# A nanobody meets an archaeal kinase

Let us begin with a phenylalanine on a helix, flanked by a threonine and a leucine, offering its ring to an approaching binder. It belongs to our target, the GTP-dependent dephospho-CoA kinase of Thermosphaera aggregans.

The target sequence: MASAGRSIPCLKPPDHLRKALSLPQGKLYVSDKQAITGLSCDAAVGDVVSRNHYARIRVVDYKTKRNIPTGKGPAGSRVFRVVNPPGCVSLNSFTIGFLKGEHVVEVIGEEDLLVFPLALPSTGVSSIIYGQPNVGVVELDARGIRILKLLKTFKPVNGFI

Our starting nanobody: QVQLQESGGGLVQPGGSLRLSCAASGRILGAIFMSWFRQAPGKEREFVAVAFMGTPETFYADSVQGRFTVSRDDAKNTVYLQMNSLKPEDTAVYYCAILDLDDDTEAYEYWGQGTQVTVSA

Here is the predicted structure of the unmutated complex.
Amino acid sequence: MASAGRSIPCLKPPDHLRKALSLPQGKLYVSDKQAITGLSCDAAVGDVVSRNHYARIRVVDYKTKRNIPTGKGPAGSRVFRVVNPPGCVSLNSFTIGFLKGEHVVEVIGEEDLLVFPLALPSTGVSSIIYGQPNVGVVELDARGIRILKLLKTFKPVNGFI
Amino acid sequence: QVQLQESGGGLVQPGGSLRLSCAASGRILGAIFMSWFRQAPGKEREFVAVAFMGTPETFYADSVQGRFTVSRDDAKNTVYLQMNSLKPEDTAVYYCAILDLDDDTEAYEYWGQGTQVTVSA
Repeated sequence: MASAGRSIPCLKPPDHLRKALSLPQGKLYVSDKQAITGLSCDAAVGDVVSRNHYARIRVVDYKTKRNIPTGKGPAGSRVFRVVNPPGCVSLNSFTIGFLKGEHVVEVIGEEDLLVFPLALPSTGVSSIIYGQPNVGVVELDARGIRILKLLKTFKPVNGFI
Repeated sequence: QVQLQESGGGLVQPGGSLRLSCAASGRILGAIFMSWFRQAPGKEREFVAVAFMGTPETFYADSVQGRFTVSRDDAKNTVYLQMNSLKPEDTAVYYCAILDLDDDTEAYEYWGQGTQVTVSA
């Protein structure tokens, strides 16, 4: 533990990519409750969409375990924790796309950029949903992102929690 | 139990080259990535380079981009760091690290003991 704070290696997307992500990057479902009947996916990113939909991997950013489902799903859900500084994708967060079975990924920091680790082609994650604030739910086809080309534009930096 | 052994460090003059190796022994099920970090005296450990499994993409810290090349030999469970055009500020203990997702239920972070690289005139 350092007195000046803890630095965490991560990949920072360019500003124009972050701005593009403020717009829906896939099929948009309008829902004021961020709950779409019958919608399921391989991964869900965000507390509300994760509560309201089935996903094999649920990525959530809350501080206590009382806000995470503690029971196991039909195949047994596990809690996997990662630290992800704001504005970047920590190197260790790339593990989350390779988790098998049902997982709740508890993020210390910010979870919205973790769509990028989930979209790696070798993960087997093809559908990702996330909440679009004040609008609804976006369903993203991870195979259409061309994640490897996007990752070449990221800059390695030291992030801080 | 996985153990990592770095080698290839030493004393070199500015402008010189070194090749670091890191061999993993024990059971590695699926190293998601293999990486290099370094730590100079009195400084925090910093990222140097990373290679992902199953893709040619590699990433580098800005301070080493264009001078260092990371590569891996998956048949030997070994990661390499080719260090060219070395500068005194590259002086540090270099560590390899492997993130292995064992049996898809746990992630294990393994670190080597480090190898000293000293660049001085």

Every structure and outcome here is a model prediction, and experiments might disagree. Numbering runs sequentially along each chain, without an antibody scheme.

That phenylalanine is the target's Phe98, which the binder meets with Ile32 and Leu101. The binder's CDR2 lies against the target's Leu11, Phe94, Leu148, Leu151 and Lys152, while CDR3 reaches Arg78 and Lys100. Each step mutates the best design so far and is compared with it.

## 1. Positions 105 and 106

With glycine in place of Thr105 and arginine in place of Glu106, both in CDR3, the binder is predicted to bind worse. Thr105 rests on the target's Arg78, while Glu106 has no steady partner. The variant cannot be placed confidently, so a looser loop or repulsion from this basic patch is only a guess. We keep the starting design.

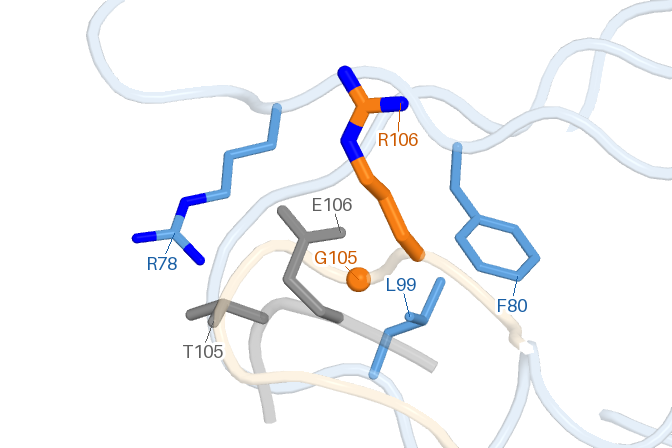
Gly105 and Arg106 near the target's Arg78 and Phe80, with old side chains gray, new ones orange and target residues blue. Each close-up shows one of several predicted models, with close polar atoms joined by dashes; the discussion ignores those that don't recur across predictions.

## 2. Positions 32 and 104

If we put methionine in place of Ile32 and glutamine in place of Asp104, the complex should form about as readily in the model. In CDR1, Met32 loses hold of the target's Phe98; in CDR3, Gln104 trades the target's Lys100 for glancing contact with Arg78 and His103. Neither mutation is kept.

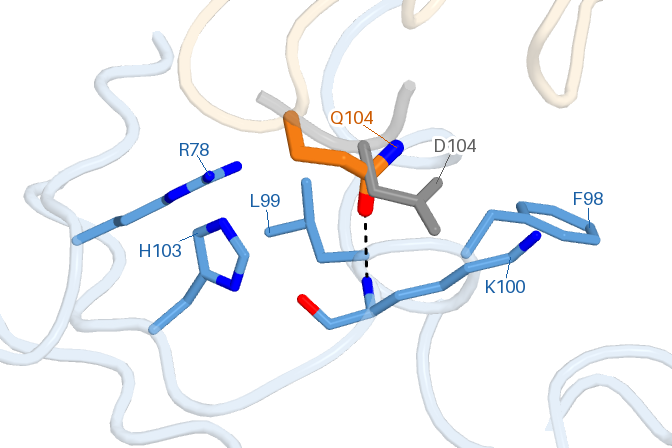
Glutamine in place of Asp104, with the target's Arg78, Lys100 and His103.

## 3. Positions 29 and 56

With tyrosine in place of Leu29 in CDR1 and aspartate in place of Pro56 in CDR2, the predicted interface is likely better. Neither position touches the target steadily, before or after, so the effect may be indirect, perhaps through loop shape. Elsewhere, the binder's Ile32 gains the target's Phe94, and Asp104 hydrogen-bonds to the target's Lys100 backbone. Both mutations carry forward.

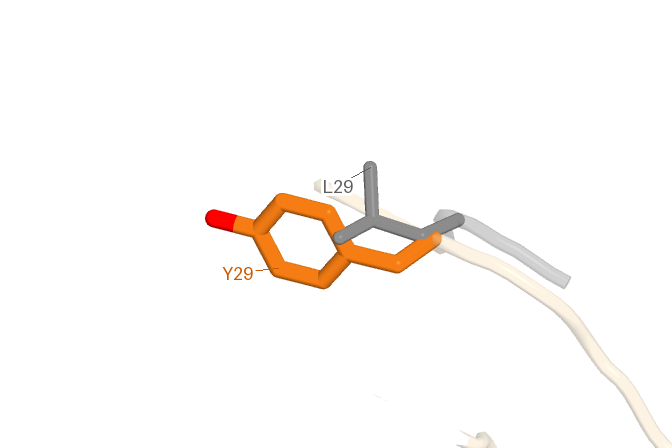
Tyrosine in place of Leu29, with no target residue close enough to draw.

## 4. Positions 53 and 105

With isoleucine in place of Met53 and valine in place of Thr105, predicted affinity holds about steady. Position 53, in CDR2, only grazes the target either way. Valine keeps threonine's shape without its hydroxyl and sits more loosely on the target's Arg78. We keep neither.

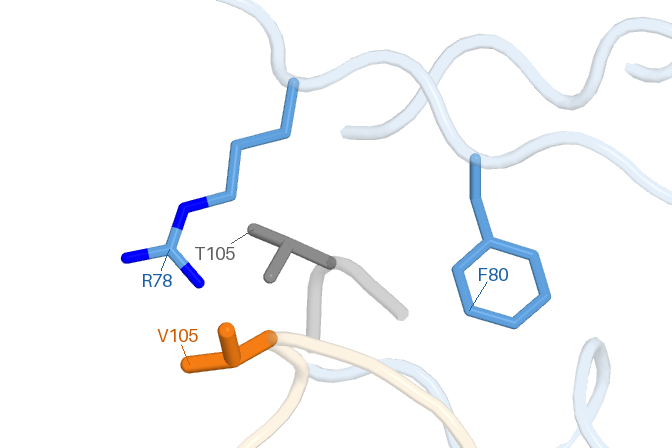
Valine in place of Thr105, beside the target's Arg78 and Phe80.

## 5. Positions 59 and 105

Given isoleucine in place of Phe59 and asparagine in place of Thr105, the modelled binder plausibly binds better. Ile59, in CDR2, retains the target's Leu11 and Leu151 and adds Pro156. Asn105 leaves the target's Arg78 for Leu99, Lys100 and His103, hydrogen-bonding to the Lys100 backbone, a natural role for a small amide. Either could explain the gain, and both stay.

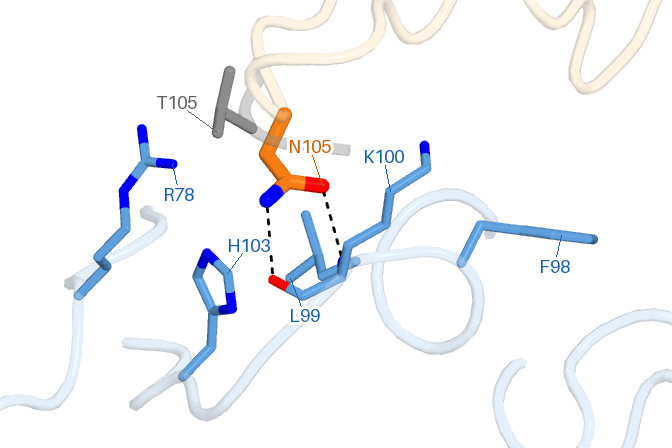
Asparagine in place of Thr105, among the target's Arg78, Leu99, Lys100 and His103.

## 6. Positions 57 and 105

Put aspartate in place of Glu57 and valine in place of Asn105, and the complex is expected to form far less readily. The shorter Asp57, in CDR2, keeps the salt bridge to the target's Lys152 but no longer reaches Leu148. Val105 gives up the hydrogen bond to the target's backbone. Both losses may matter, and we discard the pair.

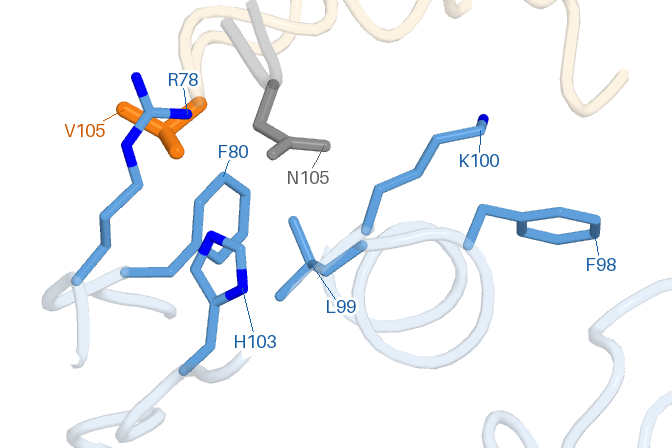
Valine in place of Asn105, near the target's Arg78, Lys100 and His103.

## 7. Positions 32 and 33

For phenylalanine in place of Ile32 and lysine in place of Phe33, the computed interface is likely far worse. The original CDR1 pair covers the target's Leu91, Phe94 and Phe98; the variant has no reliable pose. Extra bulk or a charge on this greasy surface could be responsible. Both are dropped.

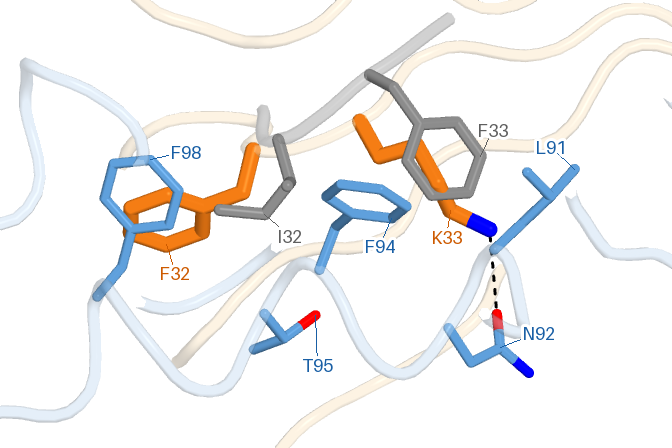
Phe32 and Lys33 by the target's Leu91, Phe94 and Phe98.

## 8. Positions 99 and 102

With phenylalanine in place of Leu99 and asparagine in place of Asp102, both in CDR3, predicted affinity goes down. The binder's Leu99 lies against the target's Asn92 and Thr95, but the ring keeps only Asn92, suggesting a poorer fit. Asn102 loses a faint contact with the target's Lys100. Neither stays.

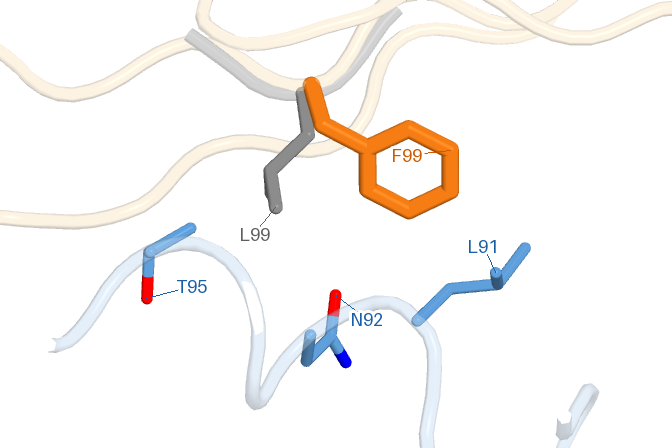
Phenylalanine in place of the binder's Leu99, by the target's Asn92 and Thr95.

## 9. Position 105

With tyrosine in place of Asn105, the binder is predicted to bind far worse. Asparagine tucks against the target's loop at Lys100, whereas the tyrosine variant finds no dependable pose. The ring is probably too large for that niche, and we retain asparagine.

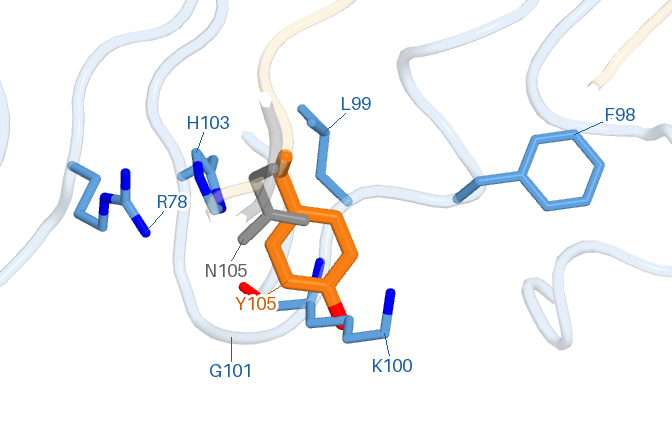
Tyrosine in place of Asn105, laid onto the earlier pose by the target's Leu99, Lys100 and His103.

## 10. Positions 33 and 50

If we put methionine in place of Phe33 and alanine in place of Val50, the modelled complex forms far less readily. Phe33 presses on the target's Leu91, which Val50 of CDR2 brushes. The variant's placement is uncertain, but trimming both may leave that leucine poorly covered. We reject the pair.

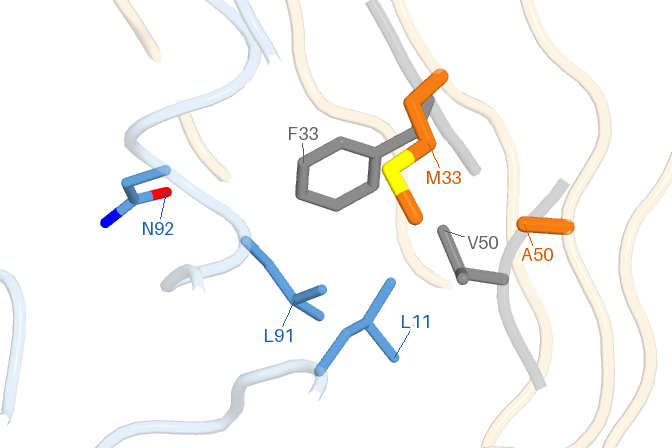
Met33 and Ala50 near the target's Leu11 and Leu91.

## 11. Position 99

With alanine in place of the binder's Leu99, the predicted interface is likely worse. The methyl group hardly reaches the target's Asn92 and misses Thr95, and the binder's Glu109 loses its hydrogen bond to Asn92. This spot seems to need filling, so leucine stays.

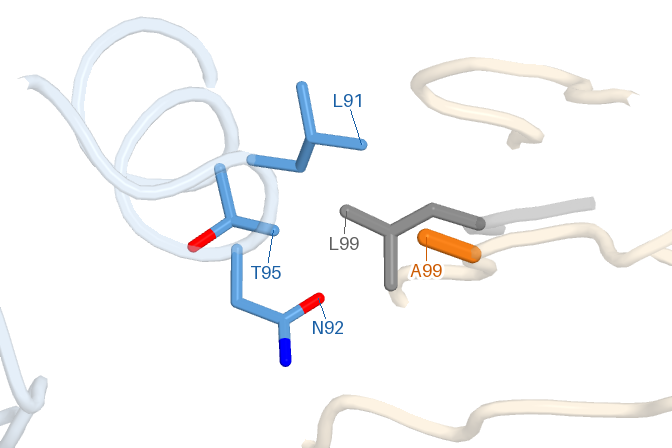
Alanine in place of the binder's Leu99, facing the target's Asn92 and Thr95.

## 12. Positions 55 and 104

With valine in place of Thr55 and asparagine in place of Asp104, predicted affinity goes up. In CDR2, swapping a hydroxyl for a methyl keeps the target's Leu148 and adds Pro121, which suits a nonpolar patch. Position 104, by now hydrogen-bonded through its backbone to the target's Arg78, slips to a light touch. Valine is the likelier contributor, though untested alone. Both carry forward.

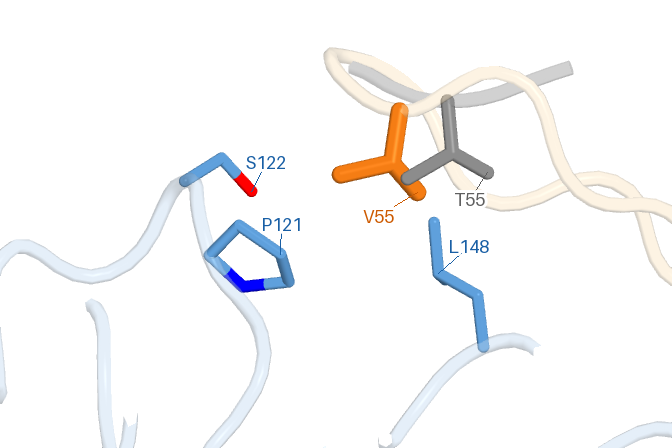
Valine in place of Thr55, against the target's Pro121 and Leu148.

## 13. Positions 59 and 99

Given threonine in place of Ile59 and valine in place of Leu99, the modelled binder plausibly binds about the same. Thr59 gives up the target's Leu11 but touches Pro156 and hydrogen-bonds to the Leu151 backbone. Val99 only skims the target's Asn92 and Thr95. Gains and losses may cancel, and we adopt neither.

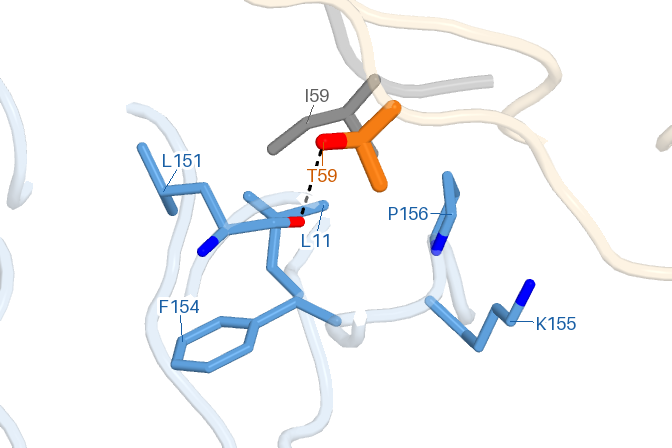
Threonine in place of Ile59, with the target's Leu11, Leu151 and Pro156.

## 14. Positions 32 and 57

Put glutamine in place of Ile32 and serine in place of Glu57, and the complex is expected to form far less readily. Gln32 keeps the target's Phe98 but loses Phe94. Little Ser57 loses the target's Lys152 and scarcely reaches Leu148. Two hydrophobic patches seem less well covered, and both mutations go.

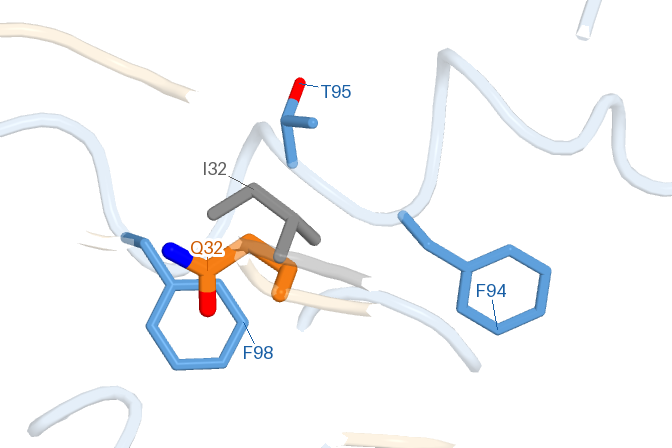
Glutamine in place of Ile32, beside the target's Phe94 and Phe98.

## 15. Position 57

For leucine in place of Glu57, the computed interface is likely far better. The salt bridge disappears, yet leucine lies against the target's Leu148, Leu151 and Lys152, whose long stem is itself nonpolar. Covering this helix apparently matters more than pairing charges, consistent with the aspartate and serine variants, which both lose their grip on Leu148. We keep leucine.

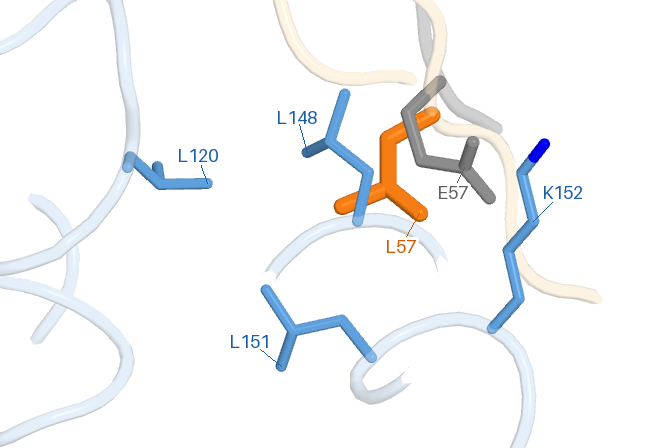
Leucine in place of Glu57, against the target's Leu148, Leu151 and Lys152.

## 16. Position 59

With glutamate in place of Ile59, predicted affinity drops sharply. Of the target's Leu11, Leu151 and Pro156, only Leu11 remains in contact, and the binder's Phe47 and Val50 lose contacts too. Since neutral threonine was tolerated, burying a charge is the likely problem. Isoleucine stays.

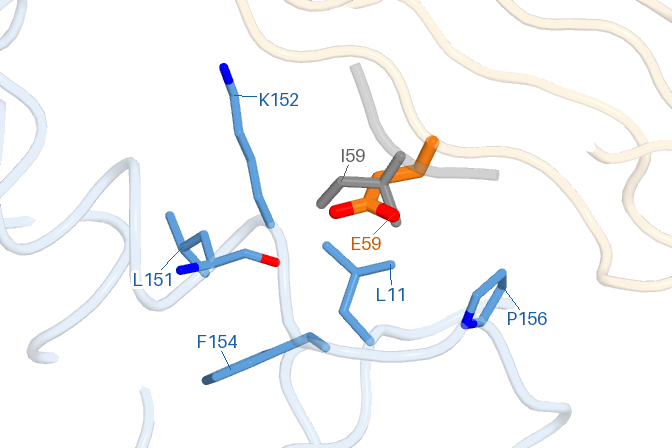
Glutamate in place of Ile59, among the target's Leu11, Leu151 and Pro156.

## 17. Positions 99 and 103

With methionine in place of Leu99 and lysine in place of Asp103, the binder is predicted to bind about the same. Methionine, close to leucine in size, preserves contact with the target's Asn92 and Thr95. Position 103, in CDR3, loses only a marginal touch on the target's Lys100. Neither is kept.

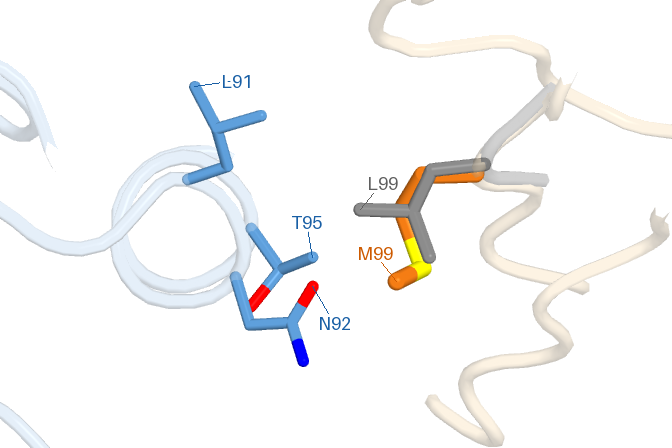
Methionine in place of the binder's Leu99, by the target's Asn92 and Thr95.

## What this target wants

The best design overall comes from step 15 and carries Tyr29, Val55, Asp56, Leu57, Ile59, Asn104 and Asn105. Its modelled interface is confident, and it is predicted to bind far better than the start.

Its sequence: QVQLQESGGGLVQPGGSLRLSCAASGRIYGAIFMSWFRQAPGKEREFVAVAFMGVDLTIYADSVQGRFTVSRDDAKNTVYLQMNSLKPEDTAVYYCAILDLDDNNEAYEYWGQGTQVTVSA

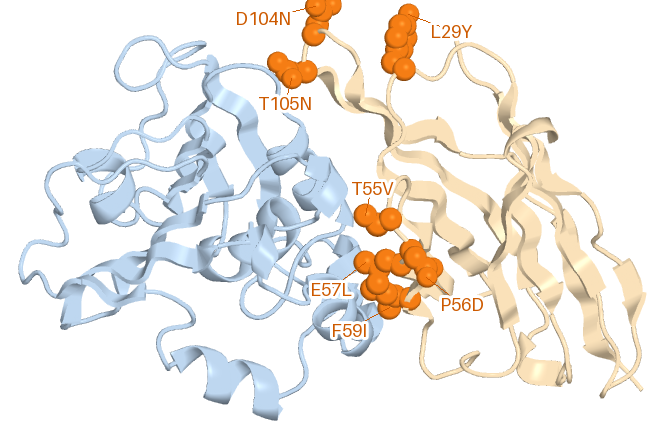
The final complex, target pale blue and binder pale orange, with side chains that differ from the start as orange spheres.

The predictions favor a largely hydrophobic face. In CDR2, that means valine at 55, leucine at 57 and isoleucine at 59, covering the target's Leu11, Pro121, Leu148, Leu151 and Pro156. Leucine at 57 has the clearest support, outdoing a salt bridge.

They also favor keeping the binder's Ile32, Phe33, Phe47, Phe52 and Leu101 over the target's Leu91, Phe94 and Phe98, though the evidence here comes from paired mutations or contacts alone. Binder position 99 suits a medium nonpolar side chain. Polar contacts belong at the edges, with the binder's Asn105 on the target's Lys100 backbone and Asp62 beside the target's Lys155.

The predictions argue against a negative charge at 59, a large ring at 105 and alanine at 99, and, less certainly, against short polar residues at 57 or replacing Phe33.